Residue substitutions in a helical minibinder against a Knr4/Smi1-like domain: interface contacts and predicted effects

The site considered here poses a mixed chemical problem. It carries several carboxylate side chains, a number of exposed aromatic rings, and glycine-containing loops that offer backbone polar groups but little side chain to hold. A binder has to answer the negative charge, cover the rings and fit closely against the loops, all from one small surface. The target was the Knr4/Smi1-like domain-containing protein from Tenacibaculum, and the sequence used may be one domain of it. No binding was measured: the structures and the effects described below were all computed by a structure prediction model.

Target sequence: MQLLKDYEAKKNISFPIVYIDFFSKYQKKLPHGLVGTDVFNGVEDLNLWAKELLNENNVKDFLREDDFVFMMHQGYMFWYFKISGDENPMVYSYFEGDLKPKDRGKLKYFLAEYI

Starting binder sequence, the first parent sequence: QETLEEIMEDSLEALEAAENEEEAQEIVEEFEEALEEFFEENGDEEGETEAEARQRFYRLIRKRLRGSIQYEYYKPLYFGFPLR

Modelled complex:
């Protein structure tokens, strides 16, 4: 939890309440559906690693300044949402090989599949 | 105790020999456990954190396995994965 608060202060942003609640409930006990996934580790670097993946695949960097990559799986896919003041934002995903991200539904709905 | 480089190389070799998706995912899970144990015992390795080391492993997988059938086992796209 302190990690997210420090990040918010450093970047002058506010995370969605759905994301904060998820992080606080599961940080110490990774849900089985998230094994092999970077979601609570490497938080400060996920945007950079997502951009690295796009570059390796010669995909135009579609991530904007208000996009926050909150999860990557085994280095070949990632998920992000927009920091916009929406407390339950839309989630987008990218798989290696795709040319553009896909919509995955609202964050609360999305996370429910894995809890 | 295995070194970090030995953990990575042993896991890469196992992935190259994986016969199916289930084996590949089990190997990744075993790697994650070994990596966690390594960093718990040793702390950051020459300025590299556990998360950074894990990402470096993923880069090695992409470089070494991309184009192989084992890479398809490593990244299963068919099952509503990635999180199931």
């Amino acid at each position: 939890m302190q990690l997210l608060k420090d990040y918010e202060a450093k970047k002058n942003i506010s995370f969605p309440i759905v994301y904060i609640d998820f992080f606080s409930k599961y940080q110490k006990k990774l849900p089985h559906g998230l094994v092999g996934t970077d979601v609570f580790n490497g938080v400060e670097d996920l945007n950079l690693w997502a951009k690295e993946l796009l570059n390796e695949n010669n995909v135009k960097d579609f991530l904007r300044e208000d996009d926050f990559v909150f999860m990557m799986h085994q280095g070949y896919m990632f998920w992000y949402f927009k920091i916009s003041g929406d407390e339950n934002p839309m989630v987008y995903s990218y798989f290696e090989g795709d040319l553009k991200p896909k919509d995955r539904g609202k964050l609360k709905y999305f996370l429910a599949e894995y809890i | 105790q295995e070194t970090l480089e030995e953990i990575m190389e042993d896991s890469l070799e196992a992935l190259e020999a994986a016969e199916n998706e289930e084996e590949a995912q089990e190997i990744v899970e075993e790697f994650e456990e070994a990596l966690e144990e390594f960093f718990e015992e040793n702390g950051d390795e020459e300025g590299e954190t556990e998360a950074e080391a894990r990402q470096r492993f993923y880069r090695l997988i992409r470089k070494r396995l991309r184009g192989s059938i084992q890479y398809e086992y490593y990244k299963p796209l068919y099952f509503g994965f990635p999180l199931r």

In the starting model, the 84-residue binder used its third helix as the main contact surface. There, binder R54, R59 and R62 formed salt bridges with target D38, E52 and E56 respectively, Q55 lay against target W49, and Y58 covered target Q74 and G75. Beyond that helix, binder R66 and K75 paired with target E96, Y71 hydrogen-bonded to E96, and Y74 sat on target Q74 and Y76. Near the C-terminus, L77, F81 and P82 met target F95, H73 and W79. Each variant below is compared with the parent sequence current at that point.

The first variant combined E to D at position 52 with R to G at position 54, both on helix 3, and was predicted to be severely damaging. In the parent sequence, binder E52 sat near target D45, a like-charged neighbor, while R54 paired with target D38. The model could not place the variant with confidence. Glycine has no side chain to pair with D38, which may have contributed, but the two effects were not separated. The parent sequence was kept.

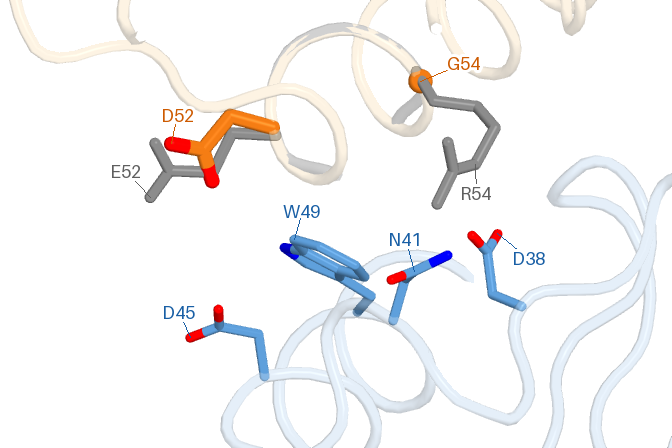
Variant with E to D at position 52 and R to G at position 54, laid onto the parent pose (old side chains gray, new ones orange, target residues blue), near target D38, N41, D45 and W49. Only one of the repeated predictions is pictured each time, with dashes for its possible hydrogen bonds; the description keeps to bonds found in a majority of the models.

The second variant carried E to F at position 32 on helix 2 and R to Q at position 62 on helix 3. It was predicted to destabilize the complex. Binder E32 had only grazed target G36, and F32 held no lasting contact. R62 had rested on target L53, paired with E56 and hydrogen-bonded to the backbone of G75; Q62 retained only the last of these. Glutamine is uncharged, so loss of the salt bridge is a plausible cause. The parent sequence stood.

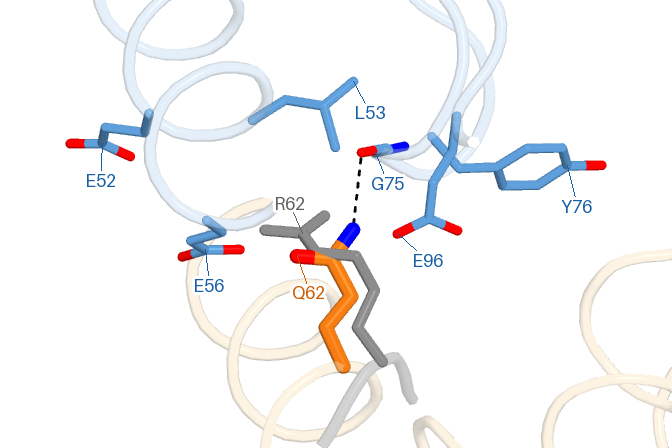
R to Q at position 62, with target E52, L53, E56, G75, Y76 and E96.

A single substitution, Y to S at position 58 on helix 3, was expected to reduce affinity greatly. Binder Y58 had covered target Q74 and G75 with its ring, and the variant had no reliably predicted placement. Serine is small and has no ring, so it probably could not replace that coverage. The substitution was not carried forward.

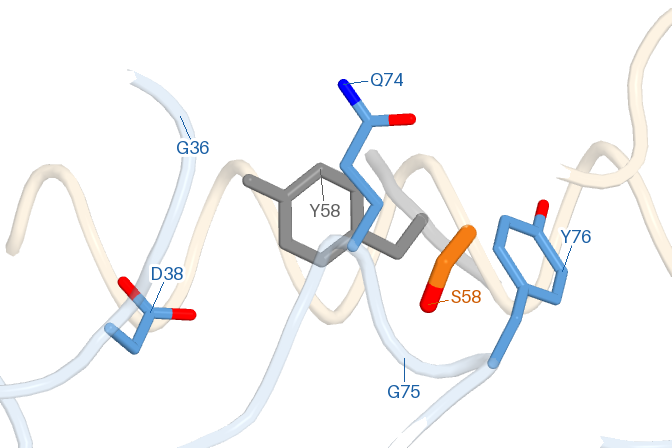
Y to S at position 58, with target G36, D38, Q74, G75 and Y76.

With V to S at position 28 on helix 2 and R to F at position 62, the variant was predicted to destabilize the complex strongly. Binder V28 had made slight contact with target Q74, whereas R62 had its full set of contacts with L53, E56 and G75. The predicted placement was again unreliable. Phenylalanine cannot form the salt bridge to E56, a likely handicap, although the serine may also have mattered. The parent sequence was retained.

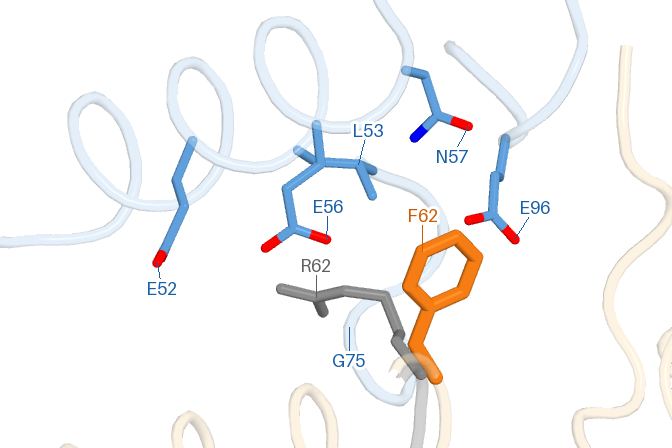
R to F at position 62, laid onto the parent pose, with target E52, L53, E56, N57, G75 and E96.

The next variant joined A to E at position 51 on helix 3 with Y to H at position 71 on helix 4, and was predicted to be highly damaging. Binder A51 had touched target N41, and Y71 had both hydrogen-bonded to and lain against target E96. No trustworthy arrangement was predicted for the variant. Histidine has a smaller ring than tyrosine and may have covered E96 less well, but the pair cannot be untangled. The parent sequence was unchanged.

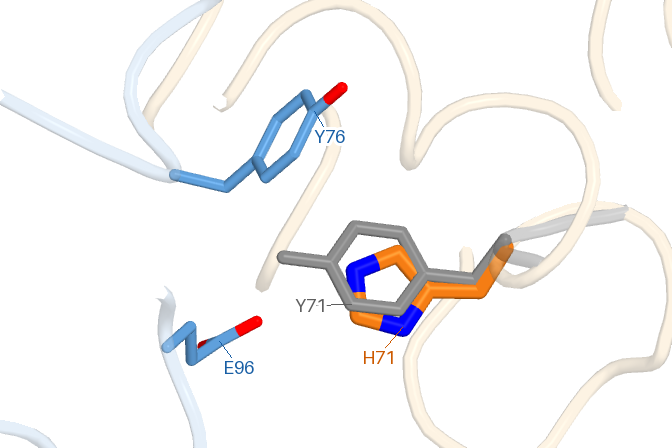
Y to H at position 71, laid onto the parent pose, with target Y76 and E96.

V to I at position 28 together with R to Q at position 54 was expected to reduce affinity by a large margin. The valine's contact with target Q74 was minor; the arginine's salt bridge with target D38 was not. The model gave no dependable placement. Glutamine is polar but uncharged, so it could not have kept the salt bridge, which is the likelier source of trouble. This variant was set aside.

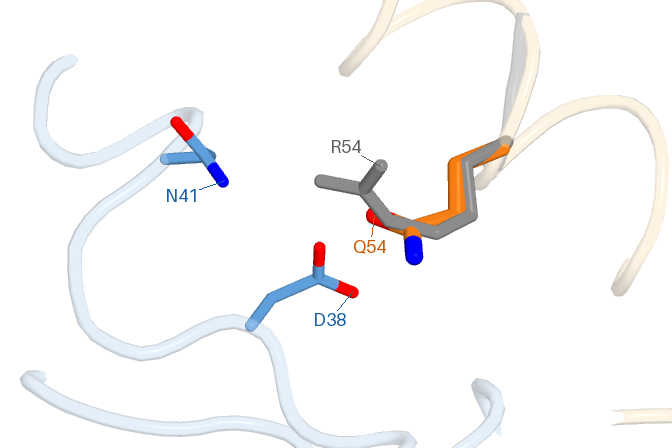
R to Q at position 54, laid onto the parent pose, with target D38 and N41.

P to L at position 82, in the C-terminal loop, was predicted to be tolerated, with essentially no change. Binder P82 had rested on target W79, while L82 lay on target Y114 instead, and the contact between binder A51 and target N41 disappeared. One nonpolar side chain had exchanged one aromatic neighbor for another, which may be why little changed. The parent sequence remained in place.

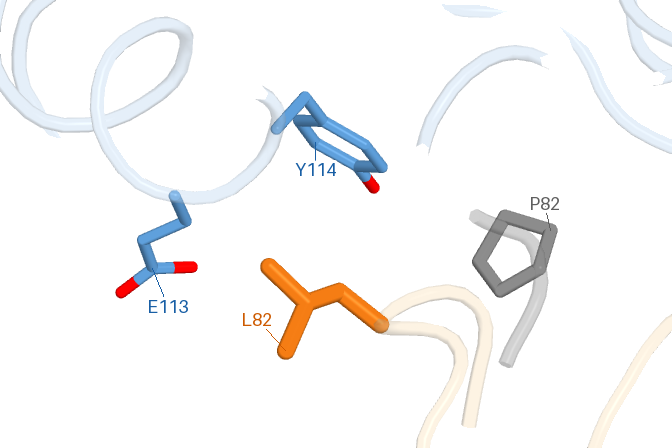
P to L at position 82, with the parent binder laid onto the variant pose, near target E113 and Y114.

Q to H at position 55 on helix 3 and F to Y at position 81 in the C-terminal loop were together predicted to be advantageous. H55 stayed against target W49 and added a hydrogen bond to target E52. Y81 left target H73 and lay on Y114. Elsewhere, binder R59 also paired with target E56, while R66 exchanged its salt bridge with E56 for a hydrogen bond to N57. The added polar contact beside a retained aromatic one may have helped, but the two substitutions were not tested apart. Both were carried forward, giving a new parent sequence.

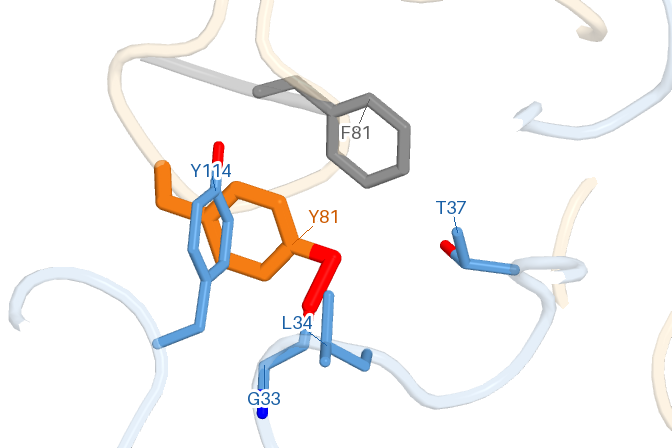
F to Y at position 81, with the parent binder laid onto the variant pose, near target G33, L34, T37 and Y114.

V to T at position 28 was predicted to be severely damaging to the new parent sequence. T28 kept the same faint contact with target Q74 that V28 had made. The Y74 backbone hydrogen bond to Q74 was lost, and the K75 backbone gained one to target Y76. These small shifts do not account for so large a predicted effect. The parent sequence was kept.

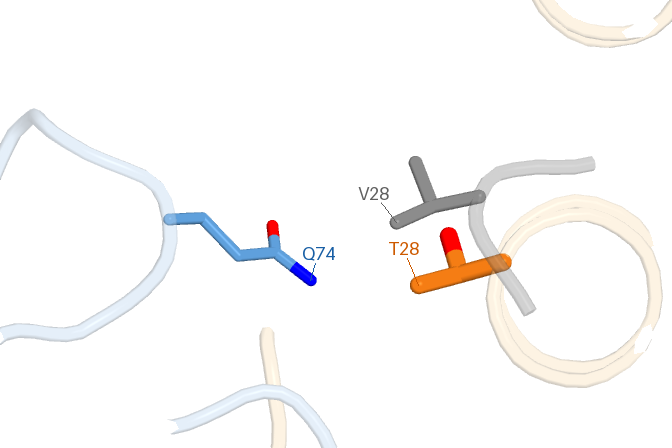
V to T at position 28, with target Q74.

Y to D at position 71 and L to K at position 83 made a variant predicted to destabilize the complex greatly. Neither D71 nor K83 held a steady target contact, whereas Y71 had engaged target E96 and L83 had lightly touched Y114. The binder also shifted on the target, and R59 lost its salt bridge with target E52. Aspartate would place negative charge near E96, a probable source of repulsion, though the lysine may have contributed. Neither substitution was adopted.

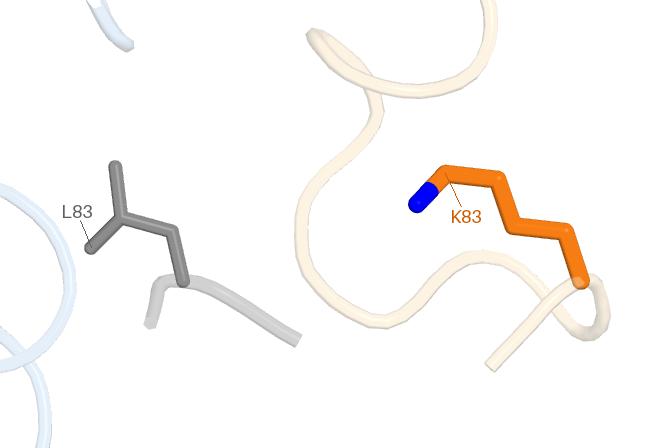
L to K at position 83, with the parent binder laid onto the variant pose and no target residue close enough to be drawn.

R to H at position 59 on helix 3, paired with Y to L at position 74 on helix 4, was expected to reduce affinity sharply. Binder R59 had bridged target E52 and E56; Y74 had rested on Q74 and Y76, with its side chain hydrogen-bonded to the Q74 backbone. The variant's placement was uncertain. Leucine has no hydroxyl group and could not have kept that side-chain hydrogen bond, but the share due to each substitution is unknown. The parent sequence stood.

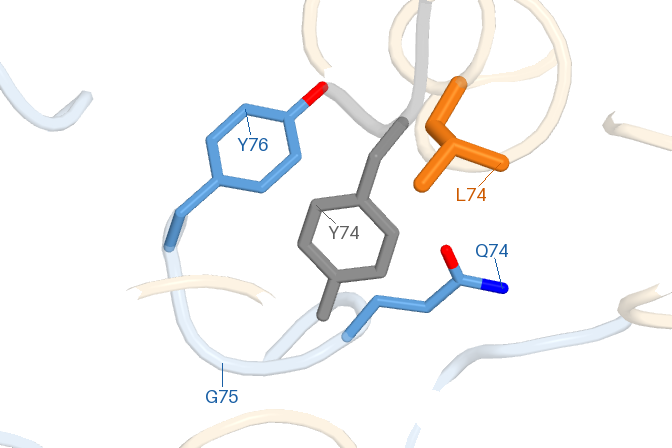
Y to L at position 74, with target Q74, G75 and Y76.

The variant with E to I at position 29 on helix 2 and Y to K at position 58 was predicted to be strongly damaging. Binder E29 had no steady contact with the target, whereas Y58 covered Q74 and G75. No confident arrangement emerged. Lysine is long but lacks an aromatic ring, so loss of the tyrosine's coverage is the more plausible cause. The parent sequence was retained.

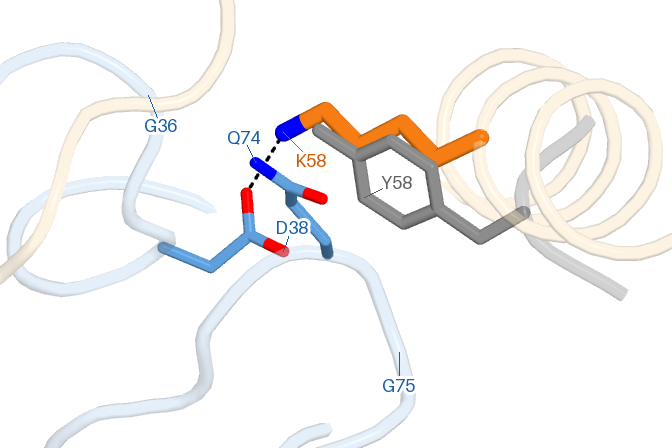
Y to K at position 58, with target G36, D38, Q74 and G75.

L to H at position 83 was predicted to be tolerated, leaving the complex about as favorable as before. L83 had only brushed target Y114, and H83 made no steady contact. With so little to lose at this point, a near-neutral result is unsurprising. The substitution was not carried forward.

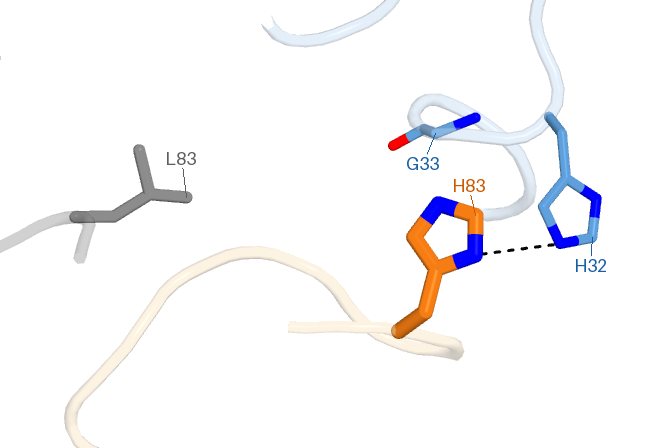
L to H at position 83, with the parent binder laid onto the variant pose, near target H32 and G33.

L to Y at position 77, in the loop after helix 4, was predicted to be damaging. The slight contact of L77 with target F95 became an equally slight one between Y77 and target Y76. Nearby, Y74 lost its packing on Q74 and both hydrogen bonds to it. The bulkier tyrosine may have disturbed this neighboring contact. The parent sequence was unchanged.

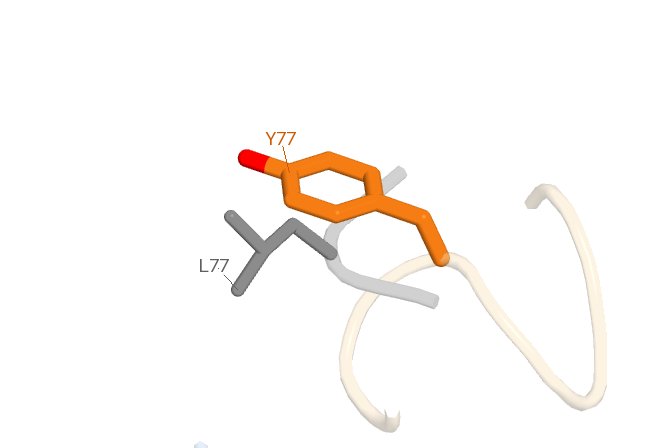
L to Y at position 77, with no target residue close enough to be drawn.

R to K at position 62 and L to W at position 77 formed a variant expected to reduce affinity. K62 kept a salt bridge with target E56 and added one with E96, but lost the contact with L53 and the hydrogen bond to the G75 backbone. W77 moved to target H73, and the hydrogen bond from R66 to N57 vanished. Positive charge alone apparently did not replace everything the arginine had done, though the tryptophan may share the blame. The variant was not adopted.

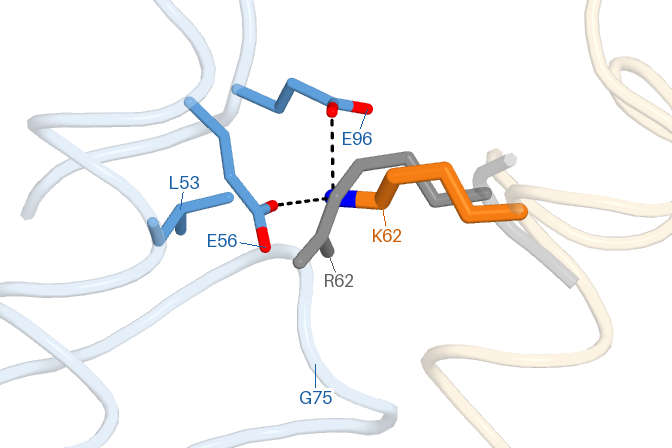
R to K at position 62, with target L53, E56, G75 and E96.

E to R at position 32 on helix 2 was predicted to stabilize the complex. E32 had just touched target G36, while R32 lay firmly against it, and Y81 newly met target R104. The longer arginine side chain probably reached the glycine loop better. The substitution was carried forward and defined a new parent sequence.

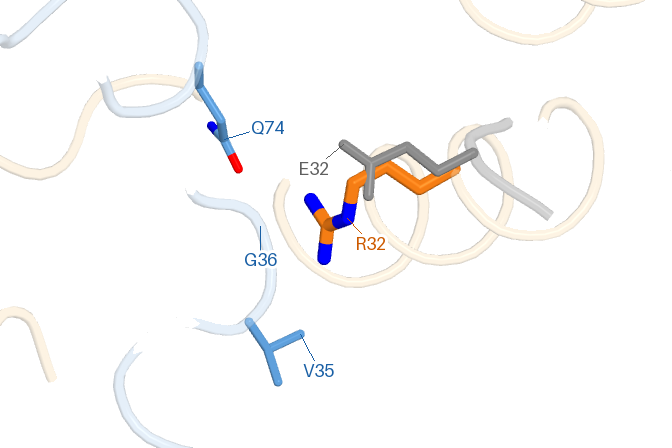
E to R at position 32, with target V35, G36 and Q74.

V to I at position 28 and P to F at position 82 were together predicted to be tolerated, with little net change. I28 remained against target Q74, as V28 had been. F82 lost the weak contacts of P82 with E113 and Y114, the G80 backbone hydrogen bond to Y114 disappeared, and Y81 no longer met R104. The retained nonpolar contact at position 28 fits the mild outcome, but the contacts do not show why the other losses cost so little. The parent sequence was kept.

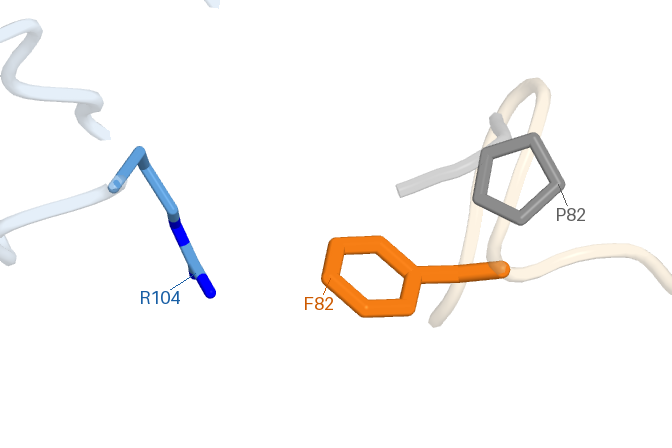
P to F at position 82, with the parent binder laid onto the variant pose, near target R104.

R to M at position 62, combined with L to I at position 83, was predicted to destabilize the complex severely. M62 turned to target Y76 and gave up L53, E56 and G75, while I83 lay on F110 and Y114. The whole pose shifted: V28 lost Q74, H55 lost its hydrogen bond to E52, and R59 lost its salt bridge with E52. Methionine is uncharged and could not pair with E56, a likely contributor. The parent sequence remained.

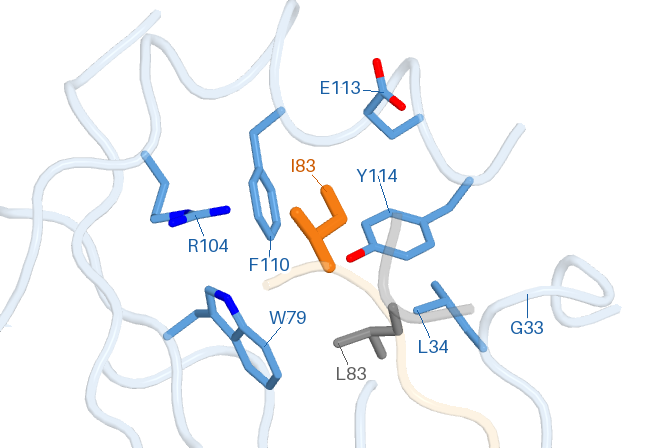
L to I at position 83, with target G33, L34, W79, R104, F110, E113 and Y114.

The overall best was therefore the parent sequence bearing R32, H55 and Y81, predicted to be far more favorable than the starting sequence.

Final binder sequence: QETLEEIMEDSLEALEAAENEEEAQEIVEEFREALEEFFEENGDEEGETEAEARHRFYRLIRKRLRGSIQYEYYKPLYFGYPLR

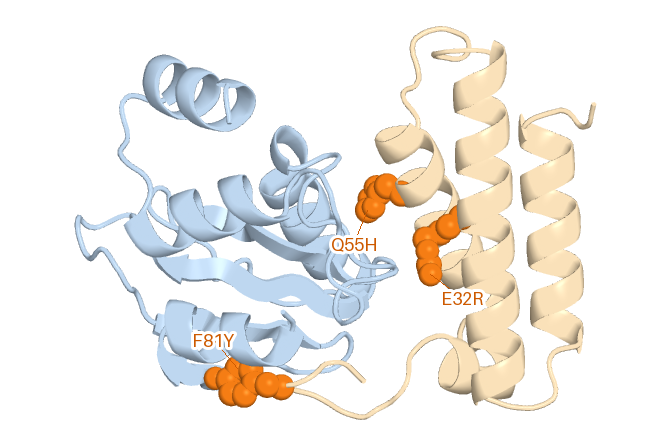
The whole final complex, with the target in pale blue, the binder in pale orange, and side chains that differ from the start shown as orange spheres.

Taken together, the predictions favored a binder whose third helix presents arginines to the target's acidic residues. At position 62, Q, F, K and M all accompanied losses, always alongside another substitution; arginine was the only residue seen to combine the E56 salt bridge with contacts to L53 and G75. Arginine was also favored at position 54, facing D38, and at position 59, facing E52 and E56, although changes there were never tested alone. Position 58 favored tyrosine against Q74 and G75: serine alone was strongly damaging, and lysine fared no better in a pair. Tyrosines at positions 71 and 74 appeared valuable near E96 and Q74, with the same reservation about paired changes. Position 28 favored a nonpolar branched side chain: threonine alone was damaging, while isoleucine was tolerated in one pairing. Arginine at position 32 suited the G36 loop, and histidine at 55 with tyrosine at 81 was favorable as a pair. Leucine was preferred to tyrosine at position 77. Positions 82 and 83 were more permissive, accepting leucine and histidine respectively. The predictions advise against removing positive charge opposite the carboxylates, adding negative charge near E96, or replacing the tyrosine that covers Q74 and G75.